# A minibinder against a Rhizobium DUF4365 protein

The target is a DUF4365 domain-containing protein from *Rhizobium leguminosarum*.

Target sequence: MDVKSSQGTGNAALHYAAWQLSRKGWNVMLTARNSKGSDLFCSNDAETIMFGVQSKGLTKRDPVGLGTNLHNLRSDWWIITIKAKTDAPICYIMTLNEVKELCHHSDPTKSRNGVSSIWLQPAGYDQPQFKEAWHRFETLK

Starting binder sequence: NEELEKEIREKIKKLQKKFGKRIVRRMIRSFINNEEDSGGDLEDILDFLIHVEDYSRDNPEELRKDIEEDLEDDEEEEEEEEEEEEEEQ

Modelled complex:
């Protein structure tokens, strides 16, 4: 039975990331989506390490929209999952600072109301140091 | 929101001249499919198209390569559809 849902890409990516984090030993909590904050909250057993994760799901190697104000971005860690609805998703693990450093601002003179939209292109996130870099969460110790 | 629709159509035509109808349709479809619970509203689609136009000016090879990799996976289906249309002519 084939399930076709383009609206399910974010859910597929979110649960895949949660599964990977759980499999790697983190306690993982999906957060309520009706307020600002991380999509996932993770901790070790002793609760001495805690971090939030922003999850972004893509069906293909696509740009990630970041809105118009970098101060609105949440979570110190970002997981961008491409090919999210396949049996072989690919995850890129980045810090918020890396997302901000590598994003592209559109030309404000061509934007509506003079405000740049901000995008993280595949050229920014699809790099070897981010690809499947789950070990980066272990460096939080 | 006829003004937004008009702007969107104009941006689409401009991008189609540069990349072709297939590539532009796939970019828009992919963008809409990546939205969480719904396709983007008209303002989101316009912002995306403005971004594509702006980014492609400075980075045309990067954008084209990304799209061409995705297009290869779906090209067989679209080629069959185009062949059917040509046969009907």

All structures and effects on binding are computed predictions, not measurements.

## Side chains across helices 2, 3 and 4

Round 1 tries Y55F/D66N. Binder Y55 rests against target H104 and Q121, while D66 forms a salt bridge with target R61 and touches P122. Introducing the pair leaves predicted affinity about the same, so it is not kept. F55 retains the ring's contacts and N66 hydrogen-bonds to R61, which may make them adequate substitutes.

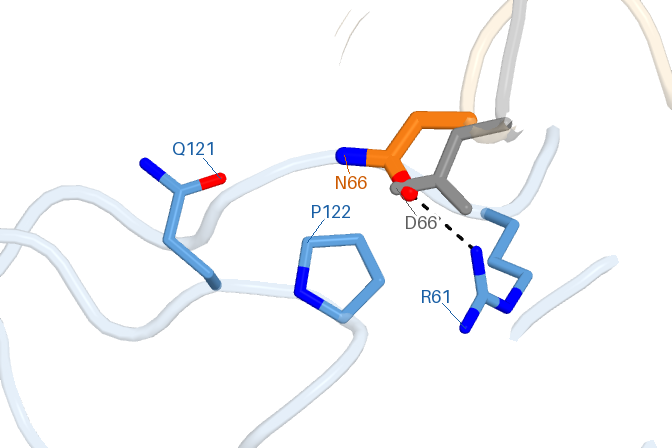
D66N beside target R61, Q121 and P122, with the old side chain gray, the new one orange and target residues blue. Each close-up shows one of several predicted models, with close polar atoms joined by dashes; the text goes by what most predictions agree on, which may be fewer bonds.

Round 2 makes D47N/R57N. Binder D47 grazes target R112, S117 and W119, and R57 sits near the like-charged target K110. The pair probably makes no difference to modelled binding and is dropped. N57 removes the charge conflict, while target R112 trades binder E43 for L4 and E7, apparently without net benefit.

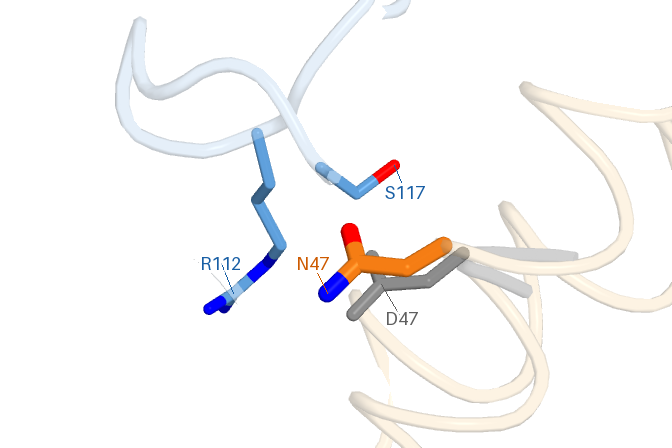
D47N with target R112 and S117.

In round 3, E35K/E69D alters residues that only brush target Q7 and R61, respectively. The computed verdict is no change, and the starting design stands. K35 finds no lasting partner and D69 remains marginal, so there may be little at stake in either swap.

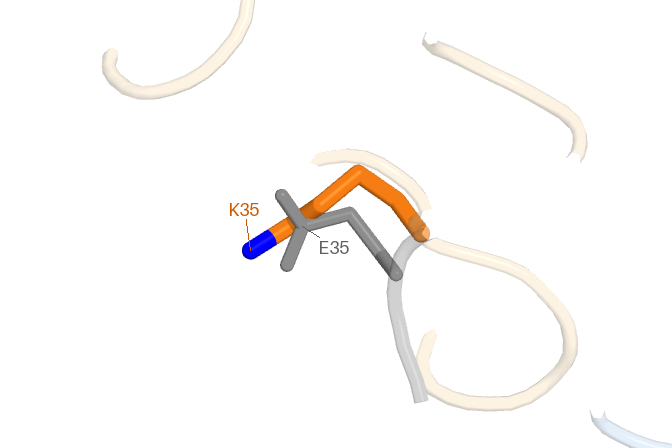
E35K, with no target residue close enough to draw.

Round 4, F48I/Y55N, replaces two aromatic residues: F48 lies against target W119, and Y55 against target H104 and Q121. Were the binder to take on both, the expected result would be a loss of binding, so neither is kept. The variant cannot be placed reliably on the target. One or both rings probably help seat helix 3.

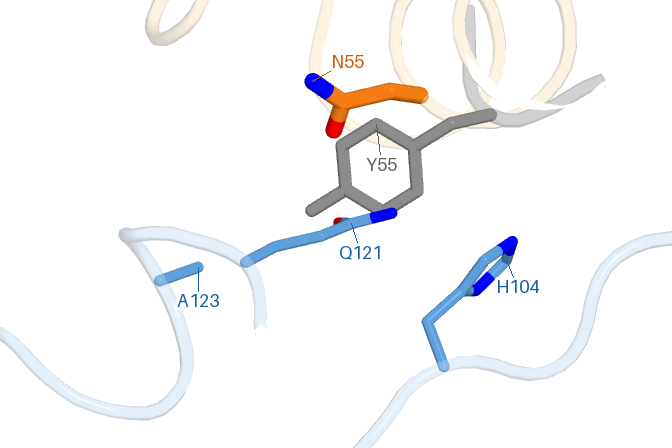
Y55N with target H104, Q121 and A123.

Round 5, D58K, reverses the charge of a helix 3 residue with no consistent target contact. Benchmarked against the best design so far, the variant ranks higher for predicted binding and is carried forward. K58 only skims target H104 and H105, so the contacts do not explain the gain.

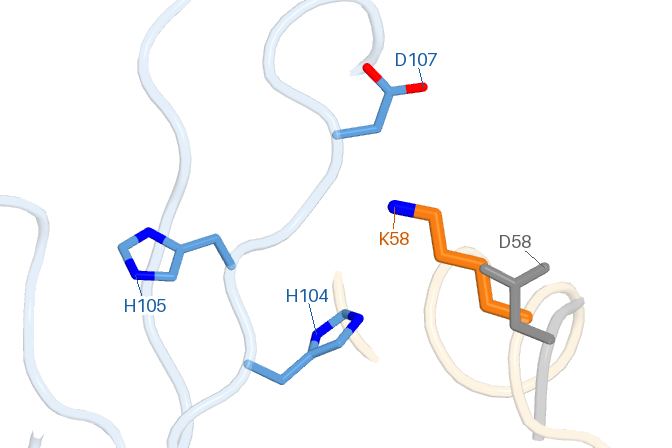
D58K with target H104, H105 and D107.

## Around the target's N-terminus and T59–D62 segment

Round 6 makes N33E/D70N. Binder N33 hydrogen-bonds through its backbone to target T9, and D70 lies close to another acid, target D62. With these mutations the modelled interaction is greatly reinforced, and both are kept. E33 now leans on target T59. N70 nestles against target K60 and R61, bonding through its own backbone to K60 and also to the backbone of R61. Trading a repelled carboxylate for an amide that can donate hydrogen bonds is a plausible cause, although E33 may share the credit.

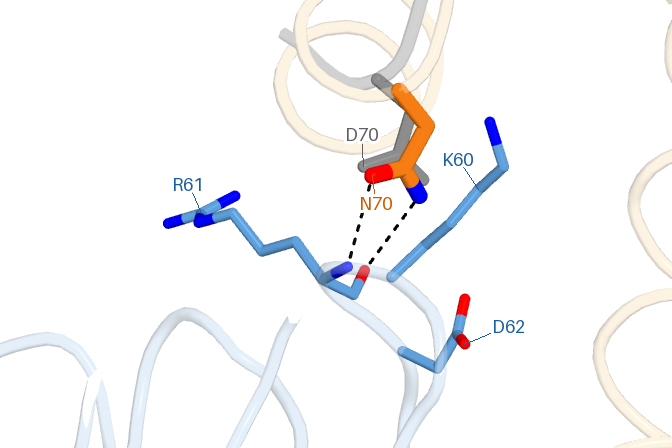
D70N with target K60, R61 and D62.

Round 7 tests E36D/D54L. Binder E36 lightly touches target S5 and S6, while D54 hydrogen-bonds to target H104 near the acidic D107. Introducing the pair sharply lowers predicted affinity, and it is discarded. D36 bonds to the backbone of target G8, T9 and G10, L54 meets target S106, and binder E33 leaves target T59. The lost H104 bond or T59 contact may matter, but the contacts do not clearly account for so large a fall.

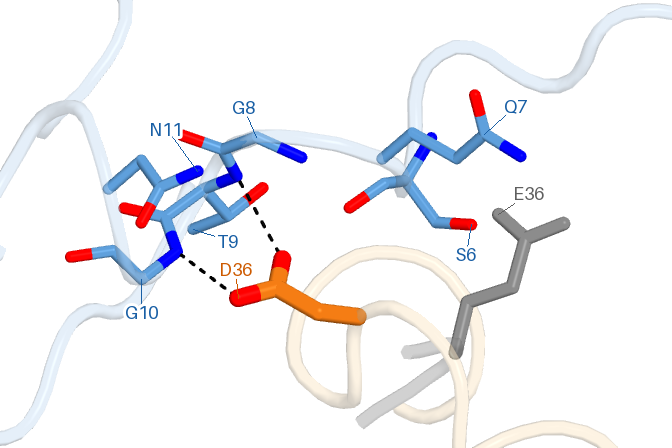
E36D with target S6 through N11, the old binder laid onto the new pose.

Round 8, F31I/E33Q, changes the ring lying on target W119 and the glutamate against target T59. The pair probably impairs binding severely, by the prediction, and is rejected. The binder shifts: I31 still reaches W119, but Q33 hardly engages, and binder S30 loses its hydrogen bonds to target T59 and D62. Either mutation could be unsettling helix 2.

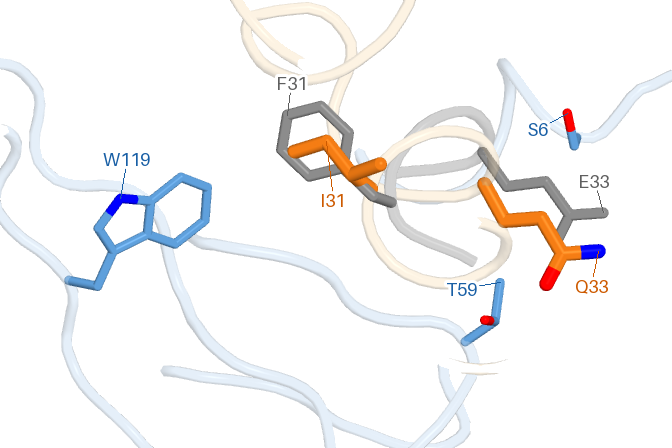
F31I/E33Q with target S6, T59 and W119.

Round 9 tries Y55F/N70L, with Y55 against target H104 and Q121 and N70 bonded to target K60 and R61. The computed call is a loss, and neither mutation advances. F55 preserves the ring's contacts, whereas L70 merely grazes K60. Leucine's side chain cannot hydrogen-bond, making it the likelier cause, though this pair cannot establish that.

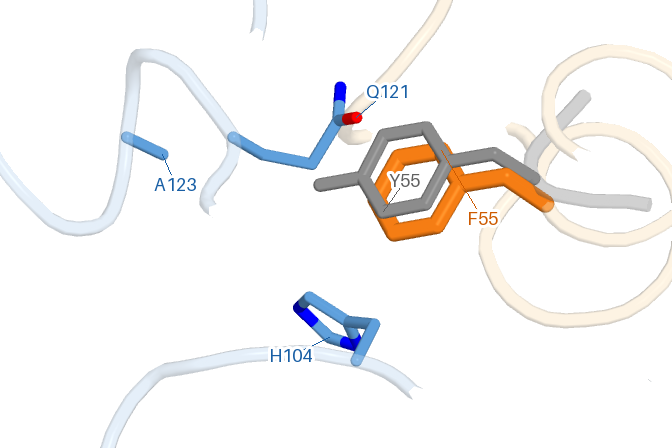
Y55F with target H104, Q121 and A123.

Round 10, E69I, replaces a glutamate that now lies along target R61 and forms a salt bridge with it. Giving the binder this mutation yields a predicted improvement, and it is retained. I69 stays against R61, binder N70 gains a hydrogen bond to target D62, and binder K65 no longer sits near R61's like charge. Nonpolar contact with the arginine's hydrocarbon stem, together with these adjustments, may outweigh the lost salt bridge.

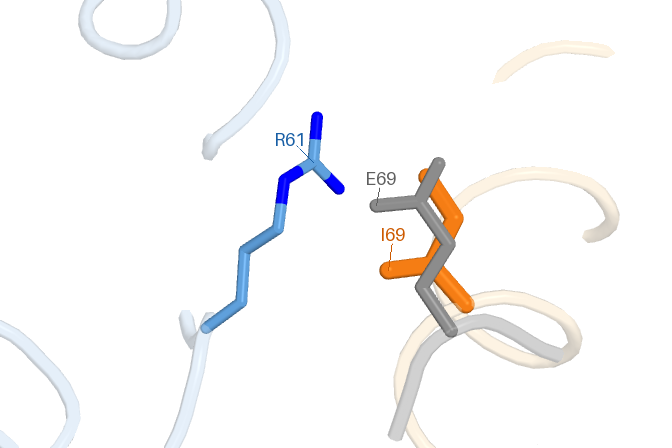
E69I with target R61.

## Helix 3 and the target's H104–Q121 stretch

Round 11 makes N1D/D47G. Binder N1 has no regular partner, while D47 forms a salt bridge with target R112 and touches S117. Against the best design so far, the variant ranks about equally for predicted binding and is set aside. G47 makes little contact, but binder D1 and E7 now pair with R112, possibly compensating.

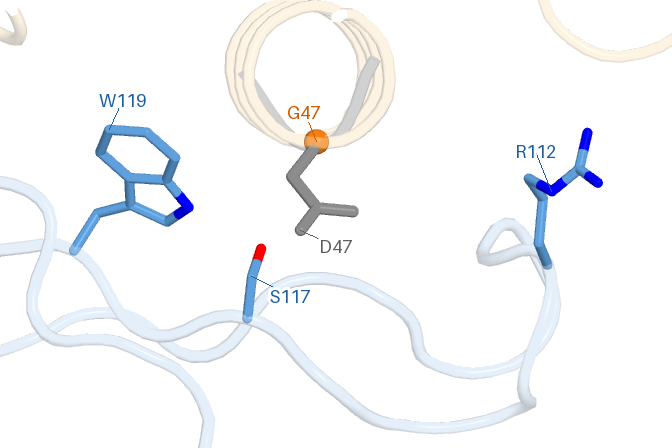
D47G with target R112, S117 and W119.

Round 12 tests D54F/Y55F. Binder D54 sits near the like charge of target D107, and Y55 remains against target H104 and Q121. Owing to the pair, the computed interaction is strengthened, and both mutations go forward. F54 lies over target S106 and D107, plausibly replacing repulsion with close packing, while F55 keeps the tyrosine's partners. This comparison does not separate their contributions.

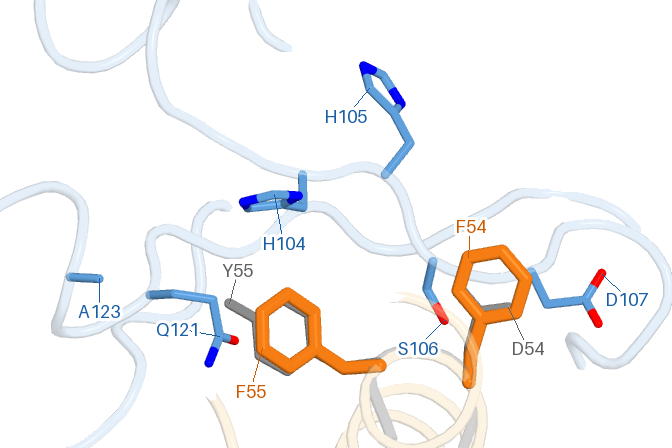
D54F/Y55F with target H104 through D107, Q121 and A123.

Round 13, H51S, shrinks a residue that touches target W119 and hydrogen-bonds to Q121. Introducing it keeps predicted affinity about level, so H51 stays. S51 still contacts W119, and its backbone bonds to target S106, perhaps offsetting the lost Q121 bond.

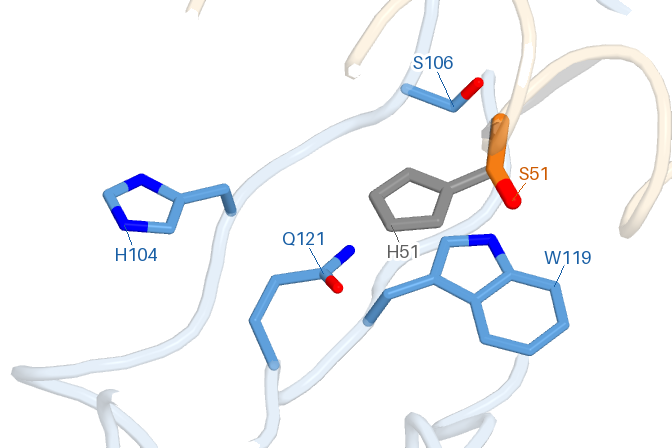
H51S with target H104, S106, W119 and Q121.

Round 14, F55Y, restores the hydroxyl to the ring facing target H104 and Q121. It is predicted to impair binding, and F55 remains. Y55 has the same partners, so these do not explain the loss; partly burying an unpaired hydroxyl is one possible cost. This single change shows that phenylalanine is preferred in the present design, although Y55F brings no net gain alongside D66N or N70L in earlier rounds.

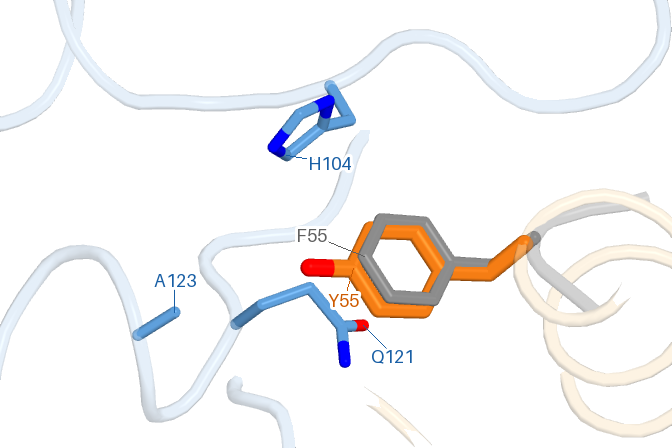
F55Y with target H104, Q121 and A123.

Round 15 tries D47G alone, removing a side chain that rests on target S117. The predicted verdict is no change, so D47 stays. The binder repositions, with G47 bonding to S117 through its backbone and helix 1 reaching target S111 and N113. These gains may balance contacts lost with target D62, K110 and R112.

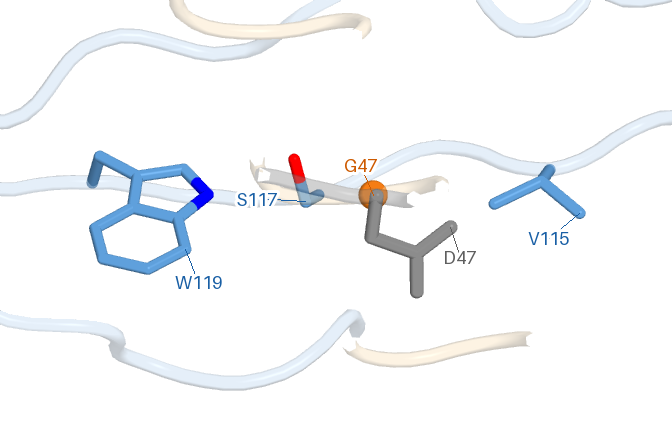
D47G with target V115, S117 and W119.

Round 16 combines D47G/H51S, replacing the aspartate on target S117 and the histidine that engages target W119 and Q121. Were the binder to adopt both, a large loss of binding would be expected, and the pair is rejected. No dependable bound arrangement emerges. Since each mutation is tolerated alone, either original side chain may be able to hold helix 3 in place when the other is gone. Glycine and serine together may also weaken the helix itself.

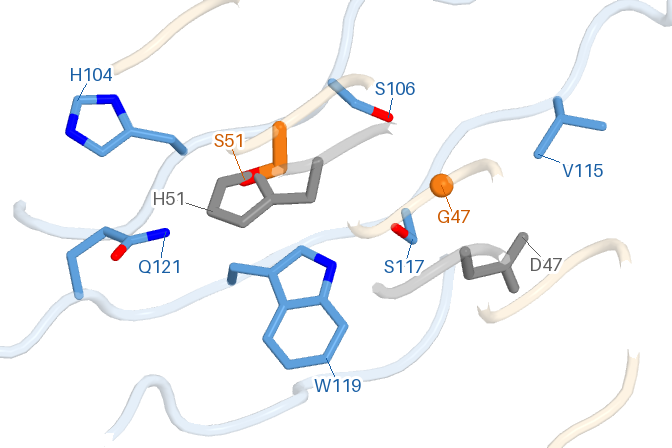
D47G/H51S with target H104, S106, V115, S117, W119 and Q121.

## The whole interface

The overall best design, from round 12, carries N33E/D54F/Y55F/D58K/E69I/D70N. It is predicted to bind far better than the starting design, with a confidently modelled interface.

Final binder sequence: NEELEKEIREKIKKLQKKFGKRIVRRMIRSFIENEEDSGGDLEDILDFLIHVEFFSRKNPEELRKDIEINLEDDEEEEEEEEEEEEEEQ

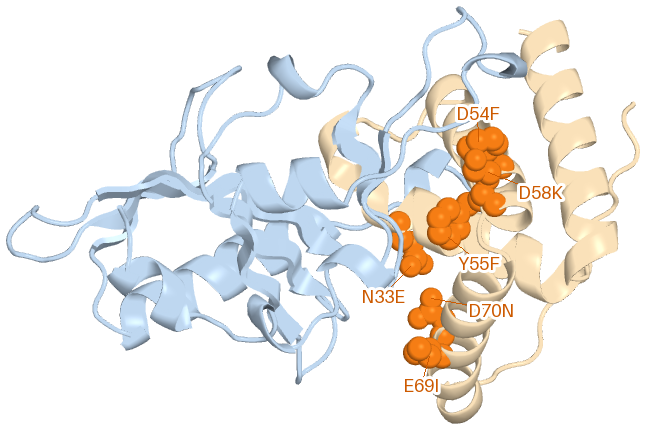
The final complex, with the target pale blue, the binder pale orange and side chains that differ from the start as orange spheres.

The predictions favor an aromatic binder face: F31, F48 and H51 around target W119, F54 over target S106 and D107, and phenylalanine rather than tyrosine at 55, against target H104 and Q121. At nearby binder position 58, lysine is preferred to aspartate.

Along target T59–D62, they favor mostly polar partners. Binder S30, N34 and N70 supply hydrogen bonds, D66 and D74 pair with target R61 and K60, respectively, and nonpolar I69 lies against R61. Binder E33 and E36 hydrogen-bond to the target's N-terminal region.

The predictions argue against placing acids at binder positions 54 and 70, beside target D107 and D62. They also disfavor leucine at those sites, replacing the rings at 31, 48 and 55 with smaller side chains, and E33Q or E36D, though all this evidence comes from paired mutations. Reducing binder D47 and H51 together should be avoided, even though each seems dispensable alone.